Reshaping a Minibinder for Peptide Deformylase

Our target was bacterial peptide deformylase, with this sequence: MRLEAKDIVKDTDPSVRQKSEKVQLPLSDEDRELALALVEYVKRSQDPEISEKEGLRPAVGIAAVQVGVHKRILGIVIPYEEDEDEVFCLVNPRIVSHSVQDSYLKGGEGCLSVEEVHEGYVPRHARIKVRAYDVLQDQEIELRASGYAAIVLQHEMDHFEGVLFYDRINQENPWQEIEDAEVIE

The binder began as: QRHYHINEERGIYVITEEFFKERLKEFAKEKGAKNLTEEEMRKLLKEFFPIGDFVDEEDIKRAKEVLAE

In silico complex, binder last:
């Protein structure tokens, strides 16, 4: 399976707002192939030559609903310059606890499914505890995350609930600073 | 089979149950922690988890079981 830019469902399509279903374990060959294809798409989107040639917007994460499959599967690739990428290929991820403190990206957020610009801070939990099946490690994991990784994880898991990042922006004052929040560059 | 992946600079802490058990026992021994109240256990665990100014009820239950062994 090779996902293409045309497979990305946009927020003008009401299907992006539907809730995704839990995936049955052990993972089927079809669901495993999809999970790996999500990560592979994100990796291609980050390669300057491939992304230009194939018309891919750069991305760090994607959920299965964004390619029309309403299953709780996500792929994340966070690049680091002189170091290995952080890669998450997660099935049925769930936040089991989180900090009181919020965080947000100073520059706001964007999404493969959203072509219109939506300016504003997107409040997230600063630190999260997640349980999931990790396809790449072929086992259940406990993941605690903060910073950029925590924000990306929460962004992608919101897709499972039909929630888009701009749903969380304060419409009255989109750029109002959030007291005591951790600001991520 | 990897039991853990920890990168504090990136805010990432991935563990298995086996790693939790072994590392917590070592950490409690280093701190001289014995016969802890629940509040003392929360403080120990907040130091133990690299991304954790928070500790939930599951963490407390698991820690009590591990340290009672």
């Amino acid at each position: 399976m090779r996902l293409e830019a045309k497979d990305i469902v946009k927020d003008t399509d009401p299907s992006v707002r539907q809730k995704s279903e839990k995936v049955q374990l052990p993972l089927s060959d079809e669901d495993r192939e999809l999970a790996l294809a999500l990560v592979e798409y994100v990796k291609r989107s980050q390669d300057p030559e491939i992304s230009e040639k194939e018309g891919l917007r750069p991305a760090v994460g994607i959920a299965a609903v964004q390619v029309g499959v309403h299953k709780r599967i996500l792929g994340i690739v966070i690049p680091y310059e002189e170091d290995e990428d952080e890669v998450f290929c997660l099935v049925n991820p769930r936040i089991v606890s989180h900090s009181v403190q919020d965080s947000y990206l100073k520059g706001g957020e964007g999404c493969l499914s959203v072509e219109e610009v939506h300016e504003g801070y997107v409040p997230r939990h600063a630190r999260i505890k997640v349980r999931a099946y990790d396809v790449l490690q072929d086992q259940e994991i406990e993941l605690r995350a903060s910073g950029y990784a925590a924000i990306v994880l929460q962004h992608e898991m919101d897709h499972f609930e039909g929630v888009l990042f701009y749903d969380r922006i304060n419409q009255e004052n989109p750029w109002q600073e959030i007291e005591d929040a951790e600001v991520i560059e | 089979q990897r039991h853990y992946h920890i990168n504090e600079e990136r805010g990432i802490y991935v563990i298995t149950e086996e790693f939790f058990k072994e590392r917590l026992k070592e950490f409690a021994k280093e701190k001289g922690a014995k016969n802890l109240t629940e509040e003392e256990m929360r403080k120990l665990l907040k130091e133990f988890f690299p991304i954790g100014d928070f500790v939930d009820e599951e963490d407390i239950k698991r820690a009590k079981e591990v340290l009672a062994e």

Every structure and binding outcome described here was predicted by computation, and none was measured.

Trial 1 swapped the binder's Y to F at position 13 and F to D at position 49. The predicted grip on the target loosened sharply. Both original rings had rested against target R144, and the variant could not be placed with confidence. Losing a ring beside that arginine may have mattered, but neither swap could be blamed alone.

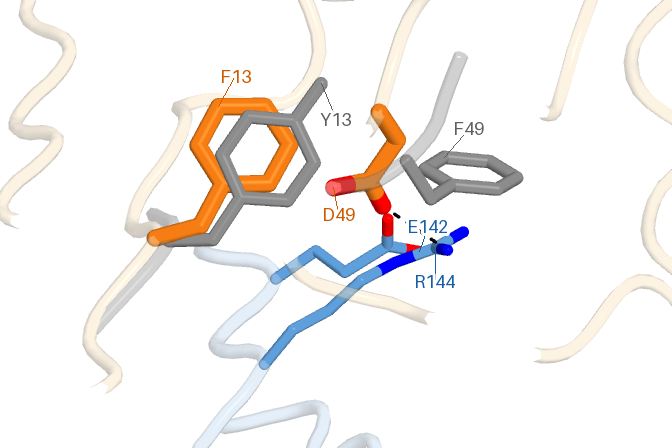
Y to F at position 13 and F to D at position 49 near target E142 and R144, with old side chains gray, new ones orange and target residues blue. Only one of the repeated predictions is pictured each time, with dashes for its possible hydrogen bonds; a bond that most other predictions lack is treated as absent in the text.

Trial 2 changed Y to I at position 13 and F to V at position 54. Against the current lead, still the starting design, it likely tied on binding. I13 kept the backbone hydrogen bond and packing with target R144. V54 left target S99 but stayed against H98, R127, I128 and K129, reached R144 and bonded through its backbone to S97. Neither position appeared to require a ring.

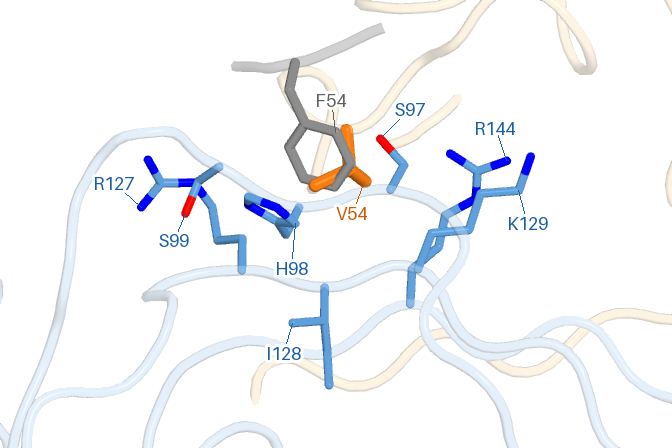
F to V at position 54, with target S97 to S99, R127 to K129, and R144.

In trial 3, R to F at position 62 was predicted to strongly disfavor complex formation. R62 had made a salt bridge with target E142, despite the like charges of K129 and R131 nearby. Phenylalanine found no lasting partner, and binder I15 also lost its packing against E142. The bridge was apparently worth the repulsion.

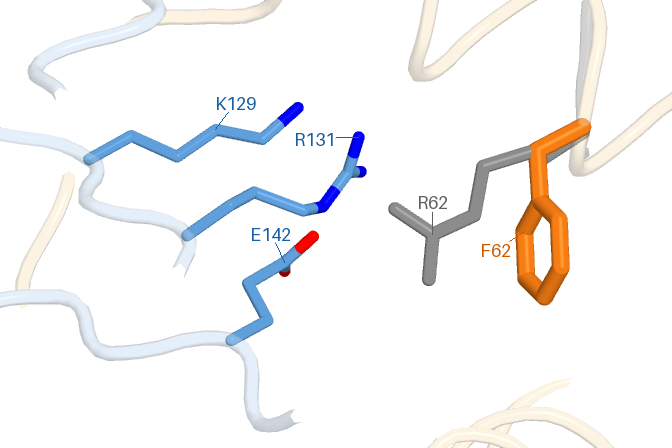
R to F at position 62, with target K129, R131 and E142.

Trial 4 swapped R to I at position 10, and the modelled grip loosened. This loop arginine had lain against target Y80, formed salt bridges with D83 and E86, and hydrogen-bonded to the backbone of E84. Isoleucine, with no charge to offer that acidic patch, only grazed S146.

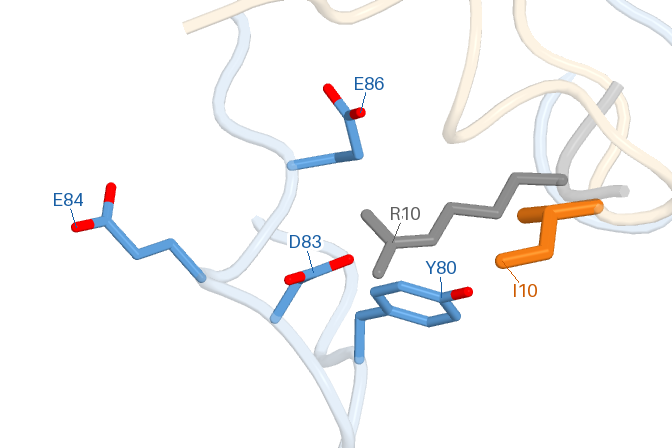
R to I at position 10, with target Y80, D83, E84 and E86.

Trial 5, I to L at position 15, lost to the current lead on predicted binding. Leucine preserved this strand position's backbone hydrogen bond with target E142, but its differently branched side chain no longer rested on that residue.

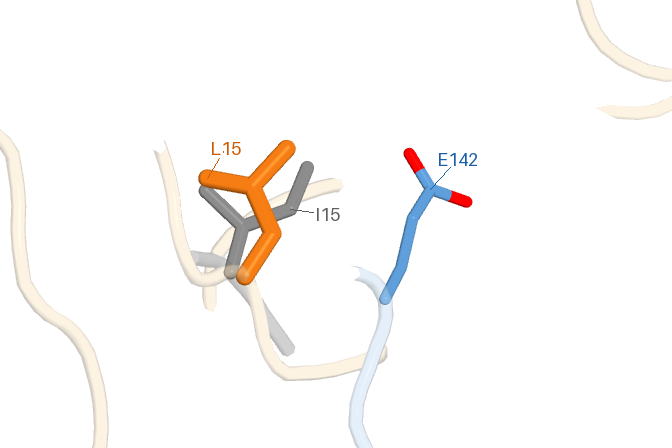
I to L at position 15, beside target E142.

Trial 6, I to A at position 15, was predicted to favor complex formation. Alanine also kept only the backbone bond to target E142, so lost packing alone could hardly explain leucine's result. This time, neighboring binder T16 gained contact with target Q139, suggesting that a small side chain let the strand settle closer. This variant became the current lead.

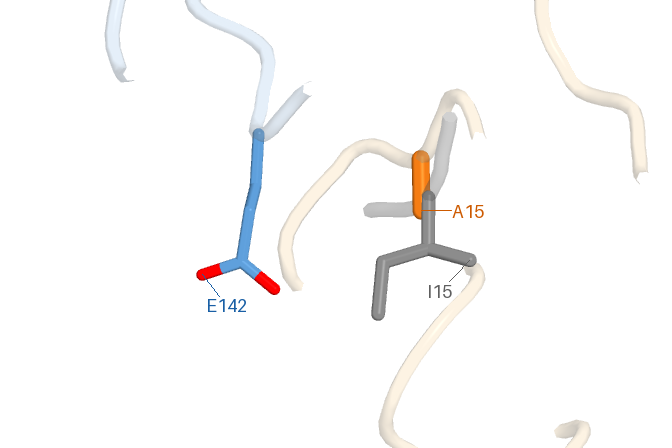
I to A at position 15, beside target E142.

Trial 7 combined K to R at position 25 with L to F at position 44, and the computed grip tightened. Neither helical position held steady contact with the target, before or after. Elsewhere, binder T16 reached target Q137, and binder E17 gained packing and a backbone hydrogen bond with target E140. Binder F54 left target S97, and binder E58 lost its bridge to target K129. The benefit was presumably indirect, and could not be assigned to either swap. Both were carried forward with A15.

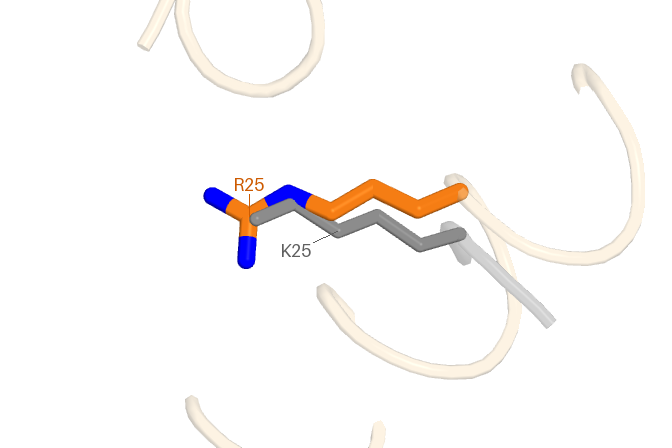
K to R at position 25, with the old binder laid onto the new pose and no target residue near enough to draw.

Trial 8, I to V at position 51, was expected to lose on binding to this new lead. In a binder loop, I51 had nestled against target R127, R144 and A145. Valine, one carbon smaller, merely brushed R144, and binder F20 came away from target E142. The extra reach seemed to matter.

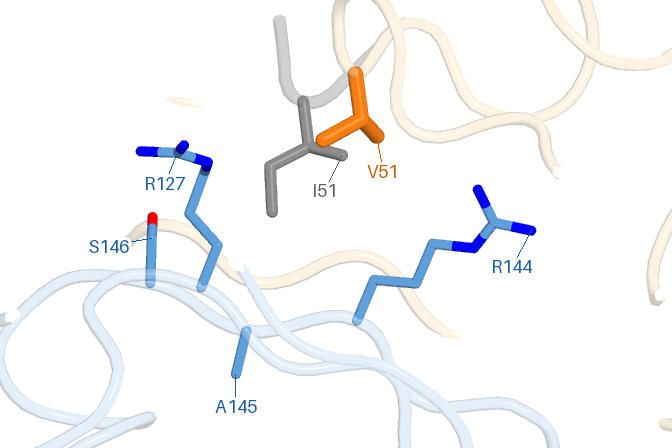
I to V at position 51, with target R127, R144, A145 and S146.

Trial 9 paired H to G at position 3 with I to V at position 51, which disfavored complex formation in the prediction. H3 had no stable target partner, and glycine only skimmed Q137. V51 again gave up most of isoleucine's packing, and the added swap did not rescue it.

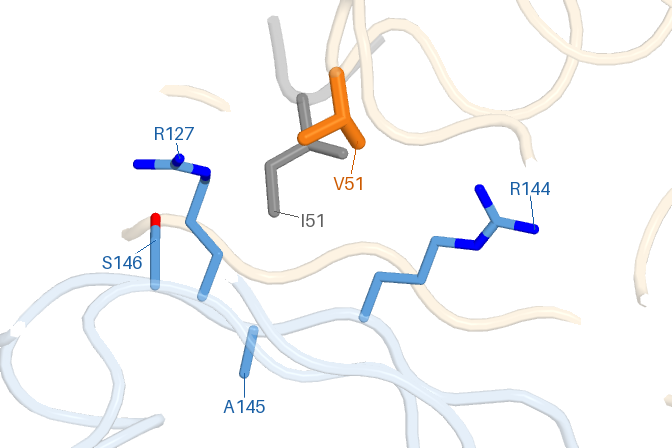
I to V at position 51 in the paired variant, with target R127, R144, A145 and S146.

Trial 10 swapped E to K at position 65, and the predicted grip neither tightened nor loosened. Neither side chain engaged the target from this helix. Binder E58 lost its contact with target V96 and its salt bridge to R131, apparently at little cost. The current lead stayed.

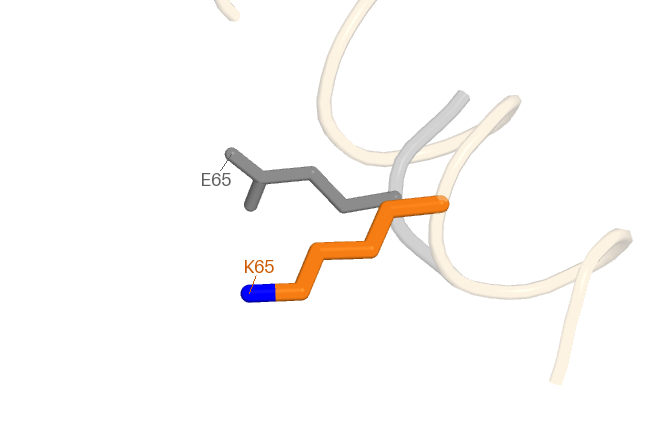
E to K at position 65, with no target residue near enough to draw.

Trial 11 changed V to S at position 55 and D to N at position 59, and lost heavily on predicted binding. Position 55 touched the target only lightly either way. D59, however, had formed salt bridges with target K129 and R144, whereas neutral asparagine offered just a hydrogen bond to K129. The missing charge was a plausible cause, though the serine could have contributed.

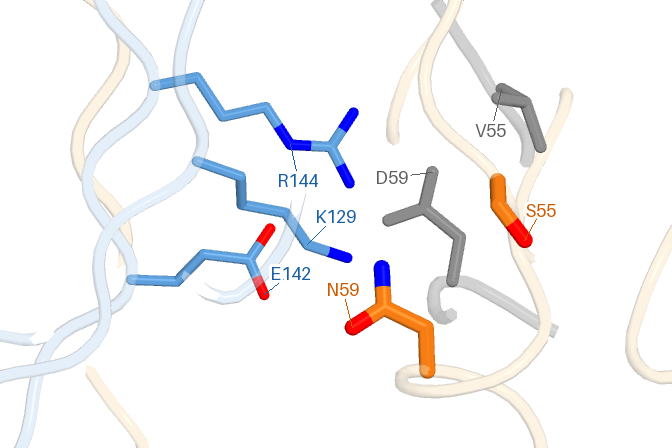
D to N at position 59 and V to S at position 55, with target K129, E142 and R144.

In trial 12, D to E at position 59 was predicted to strongly disfavor the complex. Glutamate kept the charge and the bridge to target R144, but lost K129 and sat near the target's negative E142. Charge alone was evidently insufficient, and aspartate's shorter reach seemed to place it better between the basic residues.

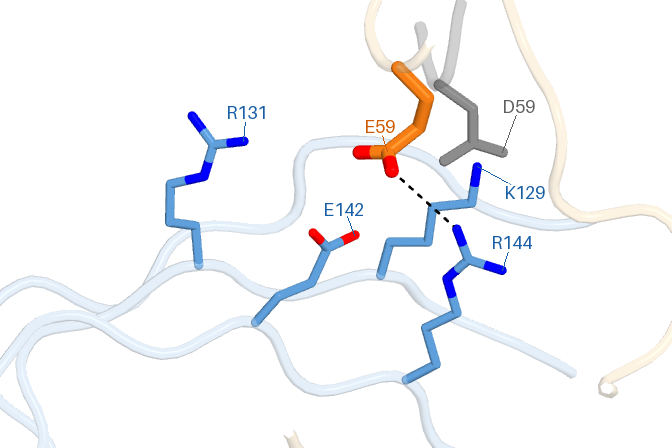
D to E at position 59, with target K129, R131, E142 and R144.

Trial 13 swapped I to T at position 12, and the modelled grip loosened greatly. From the binder strand, I12 had pressed against target E86, F88 and A149. Threonine stayed against E86 and added a hydrogen bond to it, but left F88 and A149. A polar bond was apparently poor compensation for that hydrophobic contact.

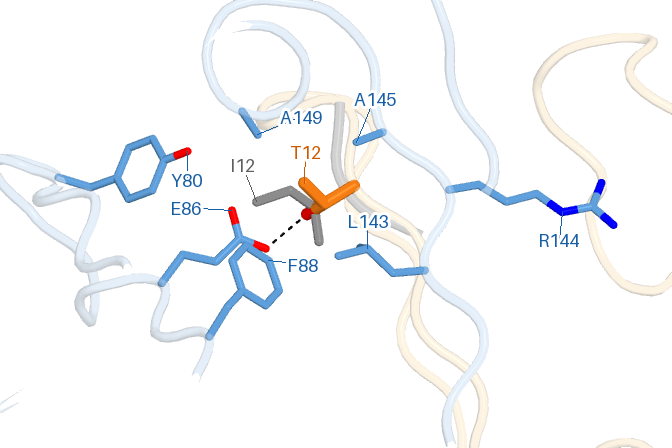
I to T at position 12, with target residues including E86, F88 and A149.

Trial 14, A to M at position 15, lost by a wide margin on computed binding. The backbone bond to target E142 survived, but binder T16 parted from target Q137, and binder E17 lost its backbone bond and packing with target E140. The longer side chain may have pried the neighboring stretch away.

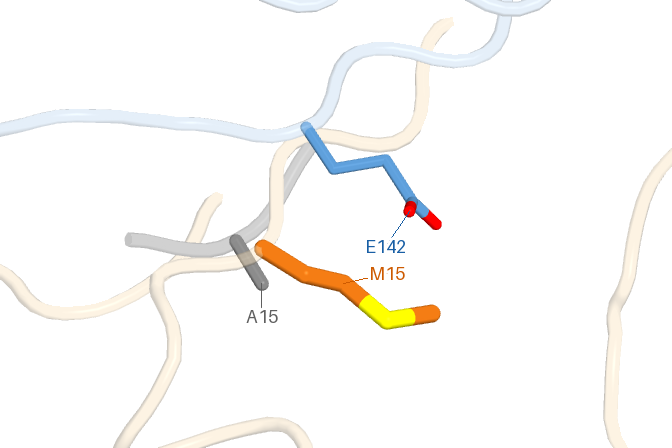
A to M at position 15, beside target E142.

In trial 15, E to Y at position 17 seemed to leave predicted complex formation unaffected. Tyrosine retained the backbone bond and packing with target E140, and replaced a like-charge encounter with E142 by packing against it. The contacts did not explain why this brought no gain, and E17 stayed.

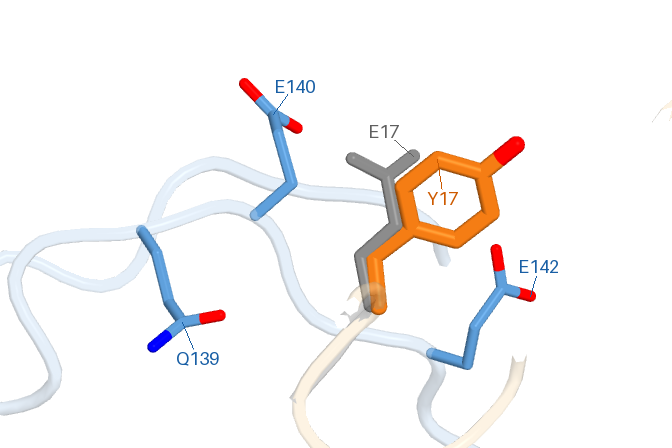
E to Y at position 17, with target Q139, E140 and E142.

Trial 16 swapped A to I at position 15, restoring the starting residue, and the predicted grip loosened sharply. The backbone bond to target E142 remained, but binder F20 lost contact with that glutamate, and binder I51 with target R127. Like leucine and methionine, isoleucine appeared too bulky here.

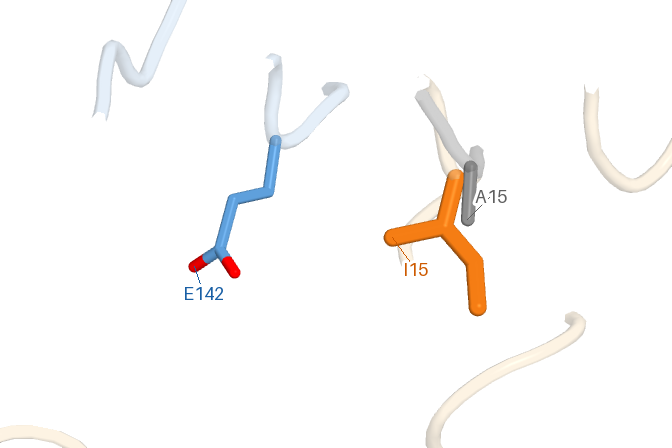
A to I at position 15, beside target E142.

Trial 17, N to Y at position 7, likely tied with the current lead on modelled binding. Either side chain only grazed target E86, so the ring added no firm contact. Binder I12 slipped off target F88 without an evident penalty. The swap was not kept.

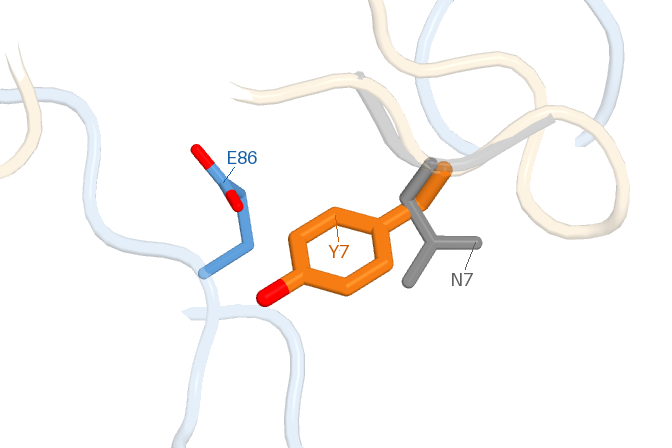
N to Y at position 7, beside target E86.

Trial 18 combined F to E at position 49 with D to Q at position 59, and was predicted to strongly disfavor complex formation. F49 had leaned on target E142 and R144, while D59 had bridged to K129 and R144. No reliable placement emerged for the variant. Putting an acid near E142 and removing the charge beside K129 could each have hurt, but their effects were not separated.

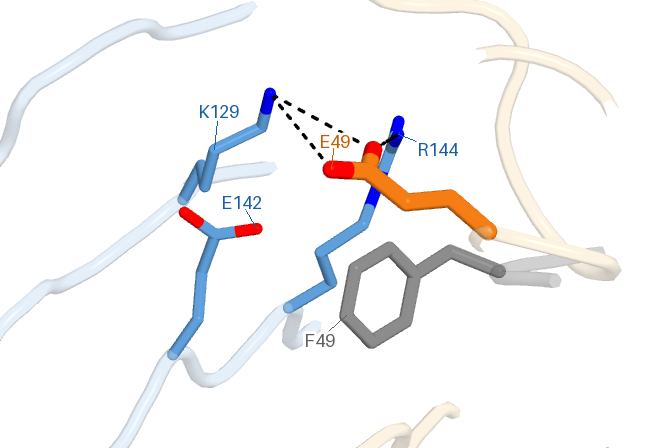
F to E at position 49, with target K129, E142 and R144.

The best design was therefore the one from trial 7, predicted to bind far better than the start. It carried I to A at position 15, K to R at position 25 and L to F at position 44: QRHYHINEERGIYVATEEFFKERLREFAKEKGAKNLTEEEMRKFLKEFFPIGDFVDEEDIKRAKEVLAE

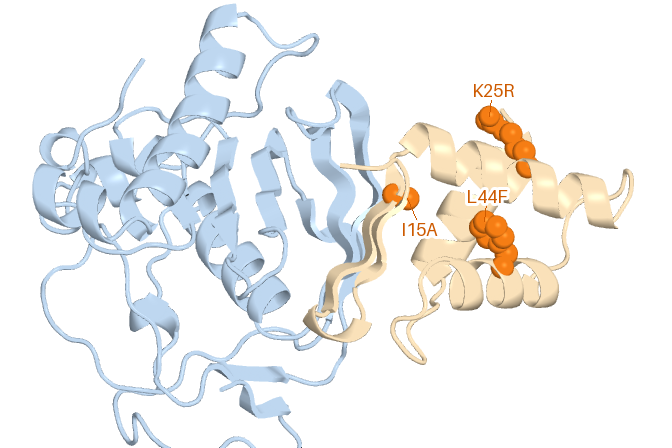
The whole final complex, with the target pale blue, the binder pale orange and side chains that differ from the start as orange spheres.

So what did this target want? The predictions favored a binder whose backbone paired, at positions 11, 13, 15 and 17, with target S146, R144, E142 and E140. Along that stretch they preferred hydrophobic isoleucine at position 12 and small alanine at 15. In the binder's loops, they favored arginine at 10 near target Y80 and isoleucine at 51 against target R127, R144 and A145. Binder F49 also looked worth keeping, though it was never changed alone, and R25 and F44 helped as a pair without steady target contact.

Among the charges, the predictions favored a short acid at binder position 59, facing target K129 and R144, and arginine at 62, facing target E142. Binder positions 7, 17 and 65, and 13 and 54 together, tolerated substitution. The things to avoid were bulk at 15, a small polar residue at 12, a shorter side chain at 51, a longer or probably a neutral one at 59, and hydrophobic replacements for the arginines at 10 and 62.